A nanobody against a Faecalibacterium PTS subunit IIA

A lone phenylalanine sits among the helices of this binding site, in company with small side chains and several charged ones. The target was subunit IIA of a PTS lactose/cellobiose transporter from an unclassified Faecalibacterium, possibly just one domain of it. Nothing was tested at the bench: every structure and every effect on binding was a prediction.

Target sequence: MTEEMESILCELISAAGAARSSYIGAIQAAKTGQGDPAALMAEGDKYFEQAHDFHHDLLTKEGEGESQPVTLFAVHVEDQMMCAETFRILAQEFIDLYQSRDKK

Starting nanobody: QVQLVETGGGLVQAGGSLRLSCATSGFIEDTLMSGWYRQAPGKERELVASISFSGITNYADSVKGRFTISRDNAKNTISLEMNSLKPDDTAVYYCNITDWWGNGLDNWGQGTQVTVSS

Here is the predicted structure of the unmutated complex.
């Protein structure tokens, strides 16, 4: 794994983790009624876009024939990107659920 | 949450040097990445320098060649050596660590003030 690849992967997982943390925070704000779920979703989206940009850099390099051996670290980073995407979707569903309960 | 304590800030004249140190309650050798960030009044916090689990370093363009990040796993510390300081380097400096799941950017210490006079 090249130093450039490791740097991209480190930035990717850091952004993905920050996005996940913001999305979980949005769920908690909707659950407790304390804080701003929409603002936390927007913050998560900011980090998710950064993660997406780093991920796009990796895919572009593969498309140019700069393939690298699959490492456990690279697989772990891809898993964290998927986790962030999953929490993005689920966090919005939980917010909608909690808000529908309040309208009853 | 990991406790982060930054020290070593102060007032220094342009061209001077400072060495910042970060103590953490978590084990640095168990982290994905460690870094130093800074925030000037009215600006967003920005990454200044980072060091990965394998020792790969990255620097913001504005500090390349002047700042050096290092870590000491035995002392459980992260350091930032700042040379050739400029008034534009004036900010509160924060250290941060990121774990292997990417957690960390929601957890900050008090920071240490660096003020560079002309």
């Amino acid at each position: 794994m090249t130093e450039e690849m490791e740097s991209i992967l480190c930035e990717l997982i850091s952004a993905a983790g920050a996005a996940r943390s913001s999305y979980i925070g949005a769920i908690q704000a909707a659950k407790t009624g304390q804080g701003d779920p929409a603002a936390l979703m927007a913050e998560g989206d900011k980090y998710f876009e950064q993660a997406h940009d780093f991920h796009h850099d990796l895919l572009t390099k593969e498309g140019e024939g700069e393939s690298q051996p699959v490492t456990l670290f690279a697989v772990h980073v891809e898993d964290q990107m998927m986790c962030a995407e999953t929490f993005r979707i689920l966090a919005q569903e939980f917010i909608d659920l909690y808000q529908s309960r309040d309208k009853k | 949450q990991v406790q982060l304590v930054e020290t070593g800030g102060g007032l220094v004249q342009a061209g001077g040097s400072l060495r910042l140190s970060c103590a953490t309650s978590g084990f640095i050798e168990d982290t994905l990445m460690s870094g130093w960030y800074r925030q000037a009044p009215g600006k967003e916090r920005e990454l200044v320098a980072s060091i990965s689990f394998s020792g790969i370093t990255n620097y913001a363009d504005s500090v390349k060649g002047r700042f050096t990040i290092s870590r000491d796993n035995a002392k459980n510390t992260i350091s930032l050596e700042m040379n050739s300081l400029k008034p534009d380097d004036t900010a509160v400096y924060y250290c941060n660590i990121t774990d292997w799941w990417g957690n960390g950017l929601d957890n900050w210490g008090q920071g240490t003030q660096v003020t560079v006079s002309s």

Residues are numbered sequentially along each chain, not by an antibody scheme. At the outset, the binder's Leu32 (CDR1) and Phe53 (CDR2) lay against the target's Cys10 and Phe73. Other CDR2 residues hydrogen-bonded to the target's Glu6 and Ser7, while CDR3 reached from Ser14 to Ser21 and across to Phe73, His76 and Gln80. Each mutant was made from, and compared with, the best design up to that point, called the working design.

With isoleucine in place of Thr98, in CDR3, the binder was predicted to hold the target more tightly. Both side chains rested on the target's Ser14, but isoleucine trades a hydroxyl for more hydrocarbon, which probably covered that small residue better. Nearby, the binder's Met33 gained contact with the target's Cys10 as Phe53 lost it. This mutant became the working design.

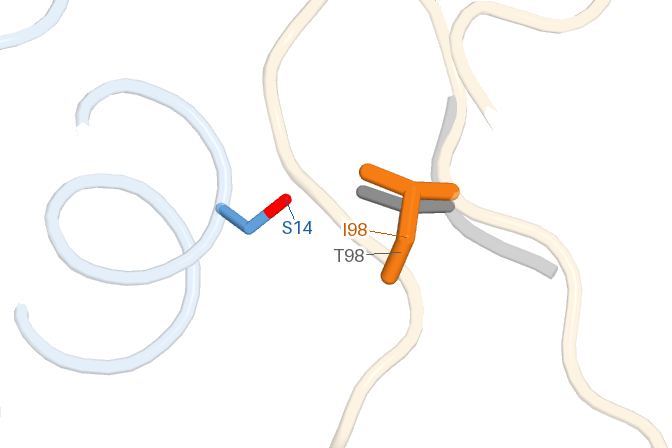
Isoleucine in place of Thr98 beside the target's Ser14, with the old side chain gray, the new one orange and target residues blue. Here and below, any dashes link polar atoms that lie close in one sampled model; the text goes by what most predictions agree on, which may be fewer bonds.

As a variant of the working design, the mutant with leucine in place of Trp101, also in CDR3, was an equally effective binder in the prediction. Either residue hydrogen-bonded to the target's Arg20 through its backbone, which suggested that the large ring contributed little. Trp101 stayed.

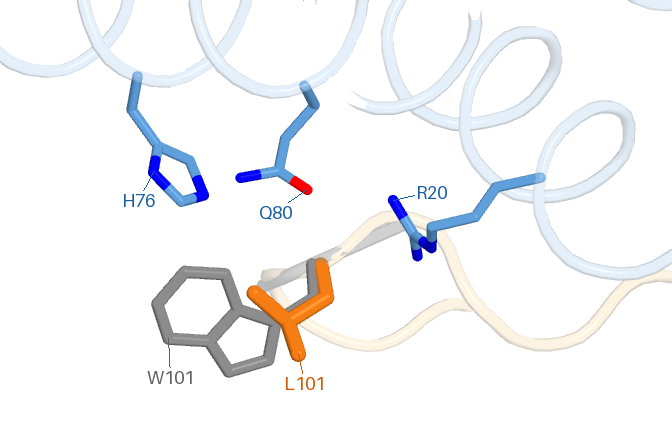
Leucine in place of Trp101, with the target's Arg20, His76 and Gln80.

Asparagine in place of Asp106, further along CDR3, was worth a look because it improved predicted binding. In the working design, aspartate only grazed the target's Ser21. Asparagine settled against Ala18 and hydrogen-bonded to Ser22 and Glu43. A likely reason is that its neutral amide can donate a hydrogen bond to a glutamate that would repel aspartate. The substitution was carried forward.

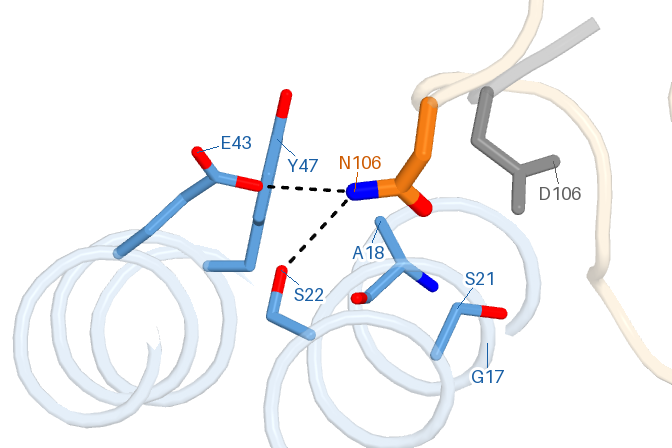
Asparagine in place of Asp106, near the target's Ala18, Ser21, Ser22 and Glu43.

As a result of putting glutamine in place of Asn103, in CDR3, predicted affinity was neither gained nor lost. The longer amide kept the hydrogen bonds to the target's Arg20 and Ser21 and added contact with Gly17. Meanwhile, the binder's Trp101 touched Gln80 but gave up its backbone bond to Arg20, so the changes may have cancelled. Asn103 was retained.

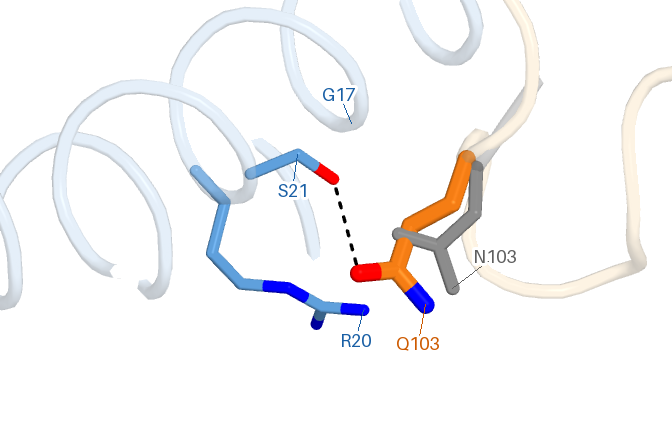
Glutamine in place of Asn103, with the target's Gly17, Arg20 and Ser21.

With alanine in place of Ile98, the binder was predicted to hold the target far more loosely. A methyl group scarcely reached the target's Ser14, and a new hydrogen bond from the binder's Asn106 to the backbone of Ala18 did not compensate. Together with the threonine comparison, this suggested that the position needed nonpolar bulk to fill the space over Ser14. Ile98 stayed.

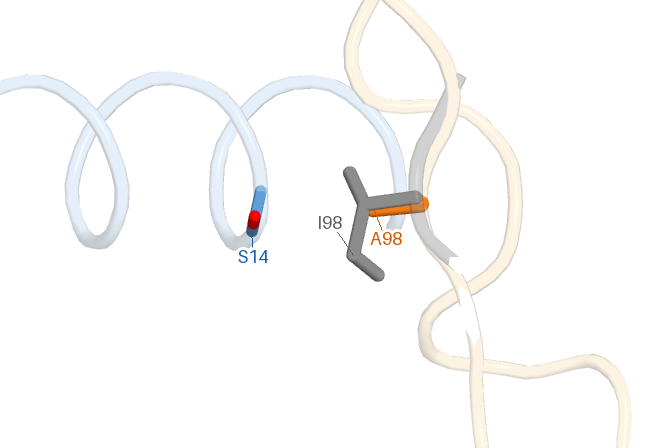
Alanine in place of Ile98, beside the target's Ser14.

As a variant of the working design, the mutant with leucine in place of Gly102, in CDR3, was a much weaker binder in the model. Glycine had skimmed the target's Ile13, Ser14, Gly17 and Ala18. Leucine pressed against Ile13 and Gln80, and the pose shifted. Despite some new contacts, the binder's Leu32 left Cys10, Ile98 left Ser14, and Asn103 lost its bond to Arg20. The loop apparently lay too close to the helix to admit leucine, and glycine was kept.

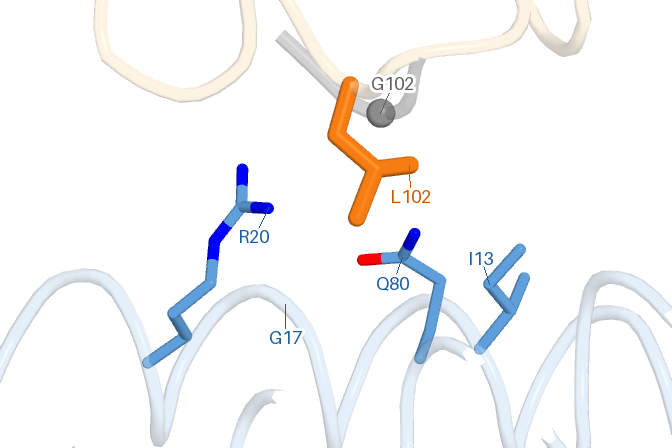
Leucine in place of Gly102, with the old binder laid onto the new pose and the target's Ile13, Gly17, Arg20 and Gln80.

Threonine in place of Ser52, in CDR2, was worth a look because it left predicted binding about where it was. The hydroxyl still bonded to the target's Glu6, and the added methyl touched Cys10 without evident benefit. The hydroxyl seemed to be the useful part, and Ser52 remained.

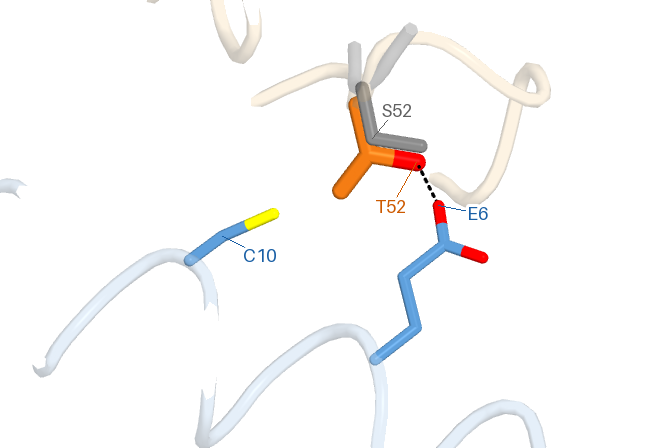
Threonine in place of Ser52, with the target's Glu6 and Cys10.

As a result of putting alanine in place of Gly102, much of the predicted affinity was lost. Alanine made a backbone hydrogen bond to the target's Arg20, and the binder's Leu105 reached Gly17. However, Leu32 again came off Cys10 and Ile98 off Ser14, while Asn103 lost Ser21. Even a methyl seemed too much here, through crowding or because the loop needed a backbone shape that glycine adopts most easily. Gly102 stayed.

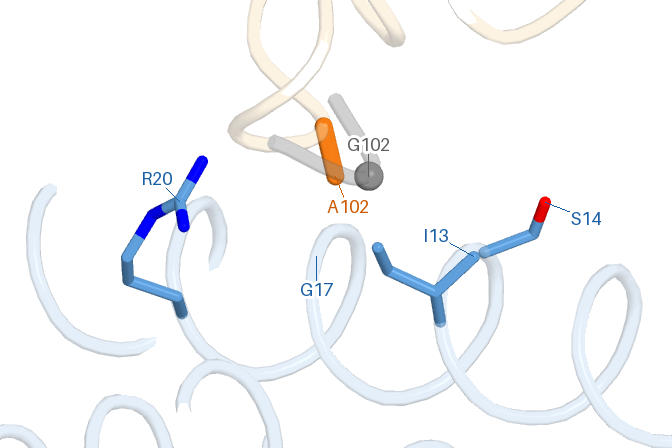
Alanine in place of Gly102, with the target's Ile13, Ser14, Gly17 and Arg20.

With valine in place of Leu32, in CDR1, the binder was predicted to grip the target more tightly. The shorter side chain kept contact with the target's Ile13 and Phe73 but no longer reached Cys10. The contacts alone did not explain the gain, though a compact residue may have fitted this hydrophobic patch more comfortably. Val32 joined the working design.

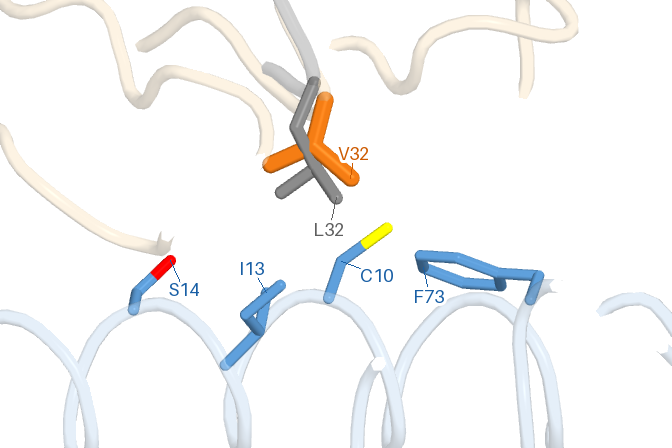
Valine in place of Leu32, with the target's Cys10, Ile13, Ser14 and Phe73.

As a variant of this updated working design, the mutant with leucine in place of Gly102 was again predicted to be a far weaker binder. Leucine met the target's Ile13, Arg20 and Gln80, and the binder's Trp100 and Leu105 picked up contacts. But Asn103 lost its bonds to Arg20 and Ser21, and Phe53 left Cys10. Extra contact seemed a poor trade for a closely seated loop, so glycine remained.

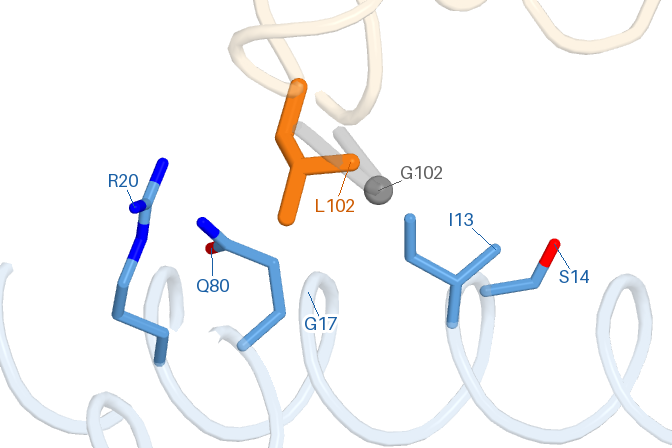
Leucine in place of Gly102, with the target's Ile13, Gly17, Arg20 and Gln80.

Leucine in place of Trp101 was worth another look alongside Val32, because it still did not move predicted binding. The backbone bond to the target's Arg20 survived as before, consistent with an interaction that needs no particular side chain. The working design was unchanged.

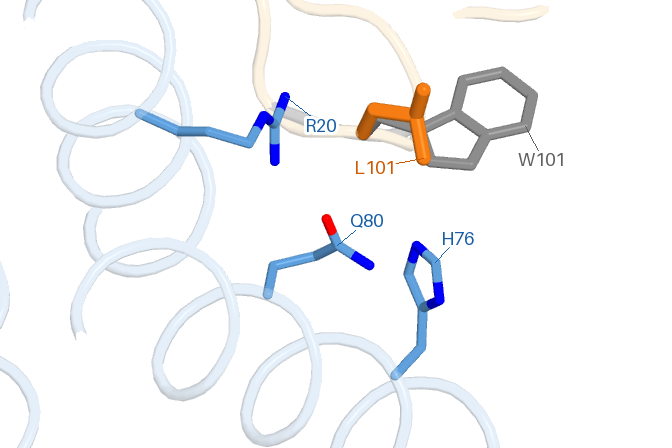
Leucine in place of Trp101, near the target's Arg20, His76 and Gln80.

As a result of putting alanine in place of Ile56, in CDR2, modelled affinity stayed roughly level. Isoleucine had touched the target's Glu3 and Glu6, whereas alanine reached only Glu3. Elsewhere, the binder's Phe53 lost Cys10, but framework Glu44 formed a salt bridge with Lys46, Leu47 met Glu11, and Asn58 leaned on Ser7. These gains may have offset the losses, or hydrocarbon beside glutamates may have been worth little. Ile56 was retained.

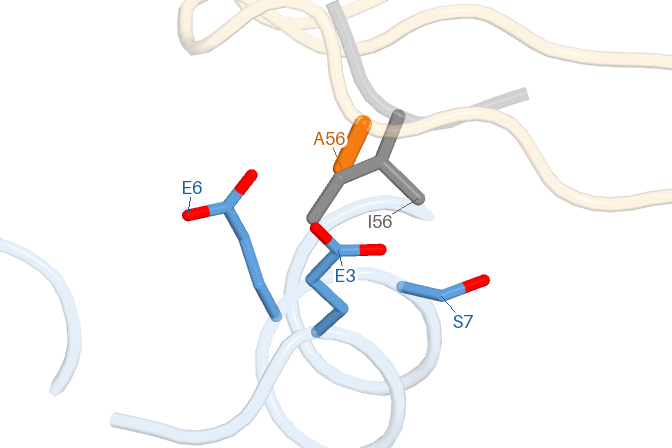
Alanine in place of Ile56, with the target's Glu3, Glu6 and Ser7.

With isoleucine in place of Trp101, the binder was predicted to hold the target much as the working design did. Isoleucine preserved the backbone bond to the target's Arg20 and added contact with Arg20 and Gln80. As with leucine, the choice of hydrophobic side chain seemed to matter little, and tryptophan stayed.

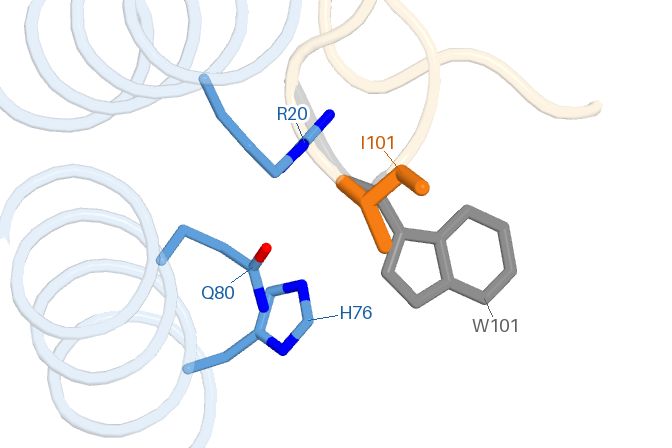
Isoleucine in place of Trp101, with the target's Arg20, His76 and Gln80.

As a variant of the working design, the mutant with isoleucine in place of Asn106 was a much poorer binder in the prediction. Asparagine had nestled against the target's Ala18, hydrogen-bonding to its backbone and to Ser22 and Glu43. Isoleucine, whose side chain cannot form such bonds, found no lasting contact at all. Losing that polar network was the likely cost, and Asn106 was kept.

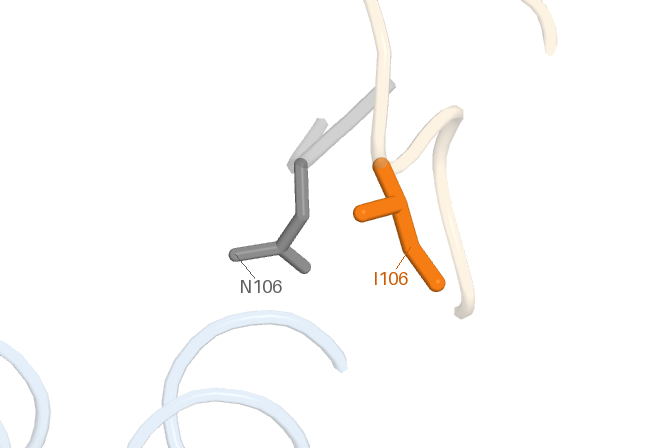
Isoleucine in place of Asn106, with the old binder laid onto the new pose and no target residue close enough to draw.

Tyrosine in place of Leu105, in CDR3, was worth a look because it sharply impaired predicted binding. Leucine had lain against the target's Ser14 and Tyr47, with a backbone bond to Tyr47. Tyrosine touched Ala18 and Tyr47 and bonded to Glu43, but gave up both Ser14 and the backbone bond. The binder's Asn58 also lost its bond to Ser7, Asn103 lost Ser21, and Asn106 came off Ala18. The larger ring probably unseated its neighbours, and Leu105 remained.

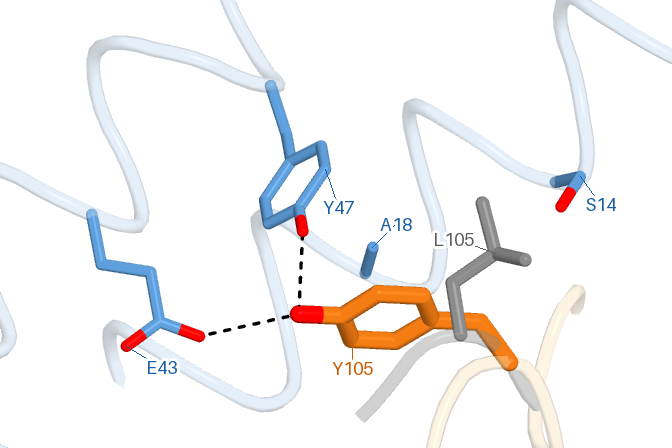
Tyrosine in place of Leu105, with the target's Ser14, Ala18, Glu43 and Tyr47.

As a result of putting tyrosine in place of Asn106, predicted affinity fell steeply. The ring lay against the target's Ala18 and Ser21 but reproduced none of asparagine's hydrogen bonds. The binder's Asn103 also lost Ser21, and Leu105 left Ser14. Taken with aspartate and isoleucine, this pointed to a need for a small, neutral hydrogen-bond donor. Asn106 stayed.

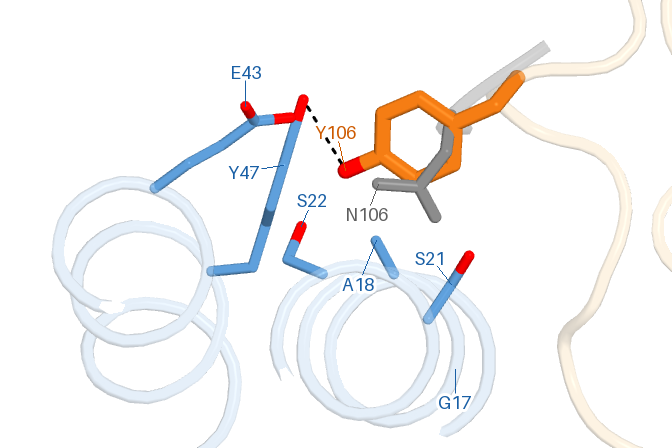
Tyrosine in place of Asn106, with the target's Ala18, Ser21, Ser22 and Glu43.

The best design overall carried Val32, Ile98 and Asn106. It was predicted to bind far better than the starting nanobody, with a confidently modelled interface.

Final nanobody: QVQLVETGGGLVQAGGSLRLSCATSGFIEDTVMSGWYRQAPGKERELVASISFSGITNYADSVKGRFTISRDNAKNTISLEMNSLKPDDTAVYYCNIIDWWGNGLNNWGQGTQVTVSS

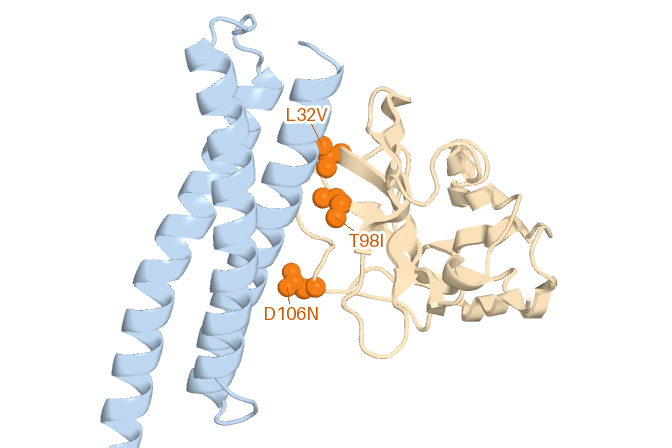
The whole final complex, with the target pale blue, the binder pale orange and side chains that differ from the start as orange spheres.

For this target, the predictions favored a closely seated CDR3 with well-sized hydrophobic side chains. On the binder, that meant isoleucine at 98 over the target's Ser14, leucine at 105 against Ser14 and Tyr47, and, in CDR1, compact valine at 32 against Ile13 and Phe73. The binder's Met33, Phe53 and Trp100 completed the cover of Cys10 and Phe73, though they were never varied. Polar partners were best supplied by asparagine at 106 for the target's Ala18 backbone, Ser22 and Glu43, an amide at 103 for Arg20 and Ser21, and a hydroxyl at 52 for Glu6. Binder positions 56 and 101 tolerated the substitutions tried. The predictions argued against replacing Gly102, even with alanine, shrinking 98, putting tyrosine at 105, or placing an acidic or bulky residue at 106.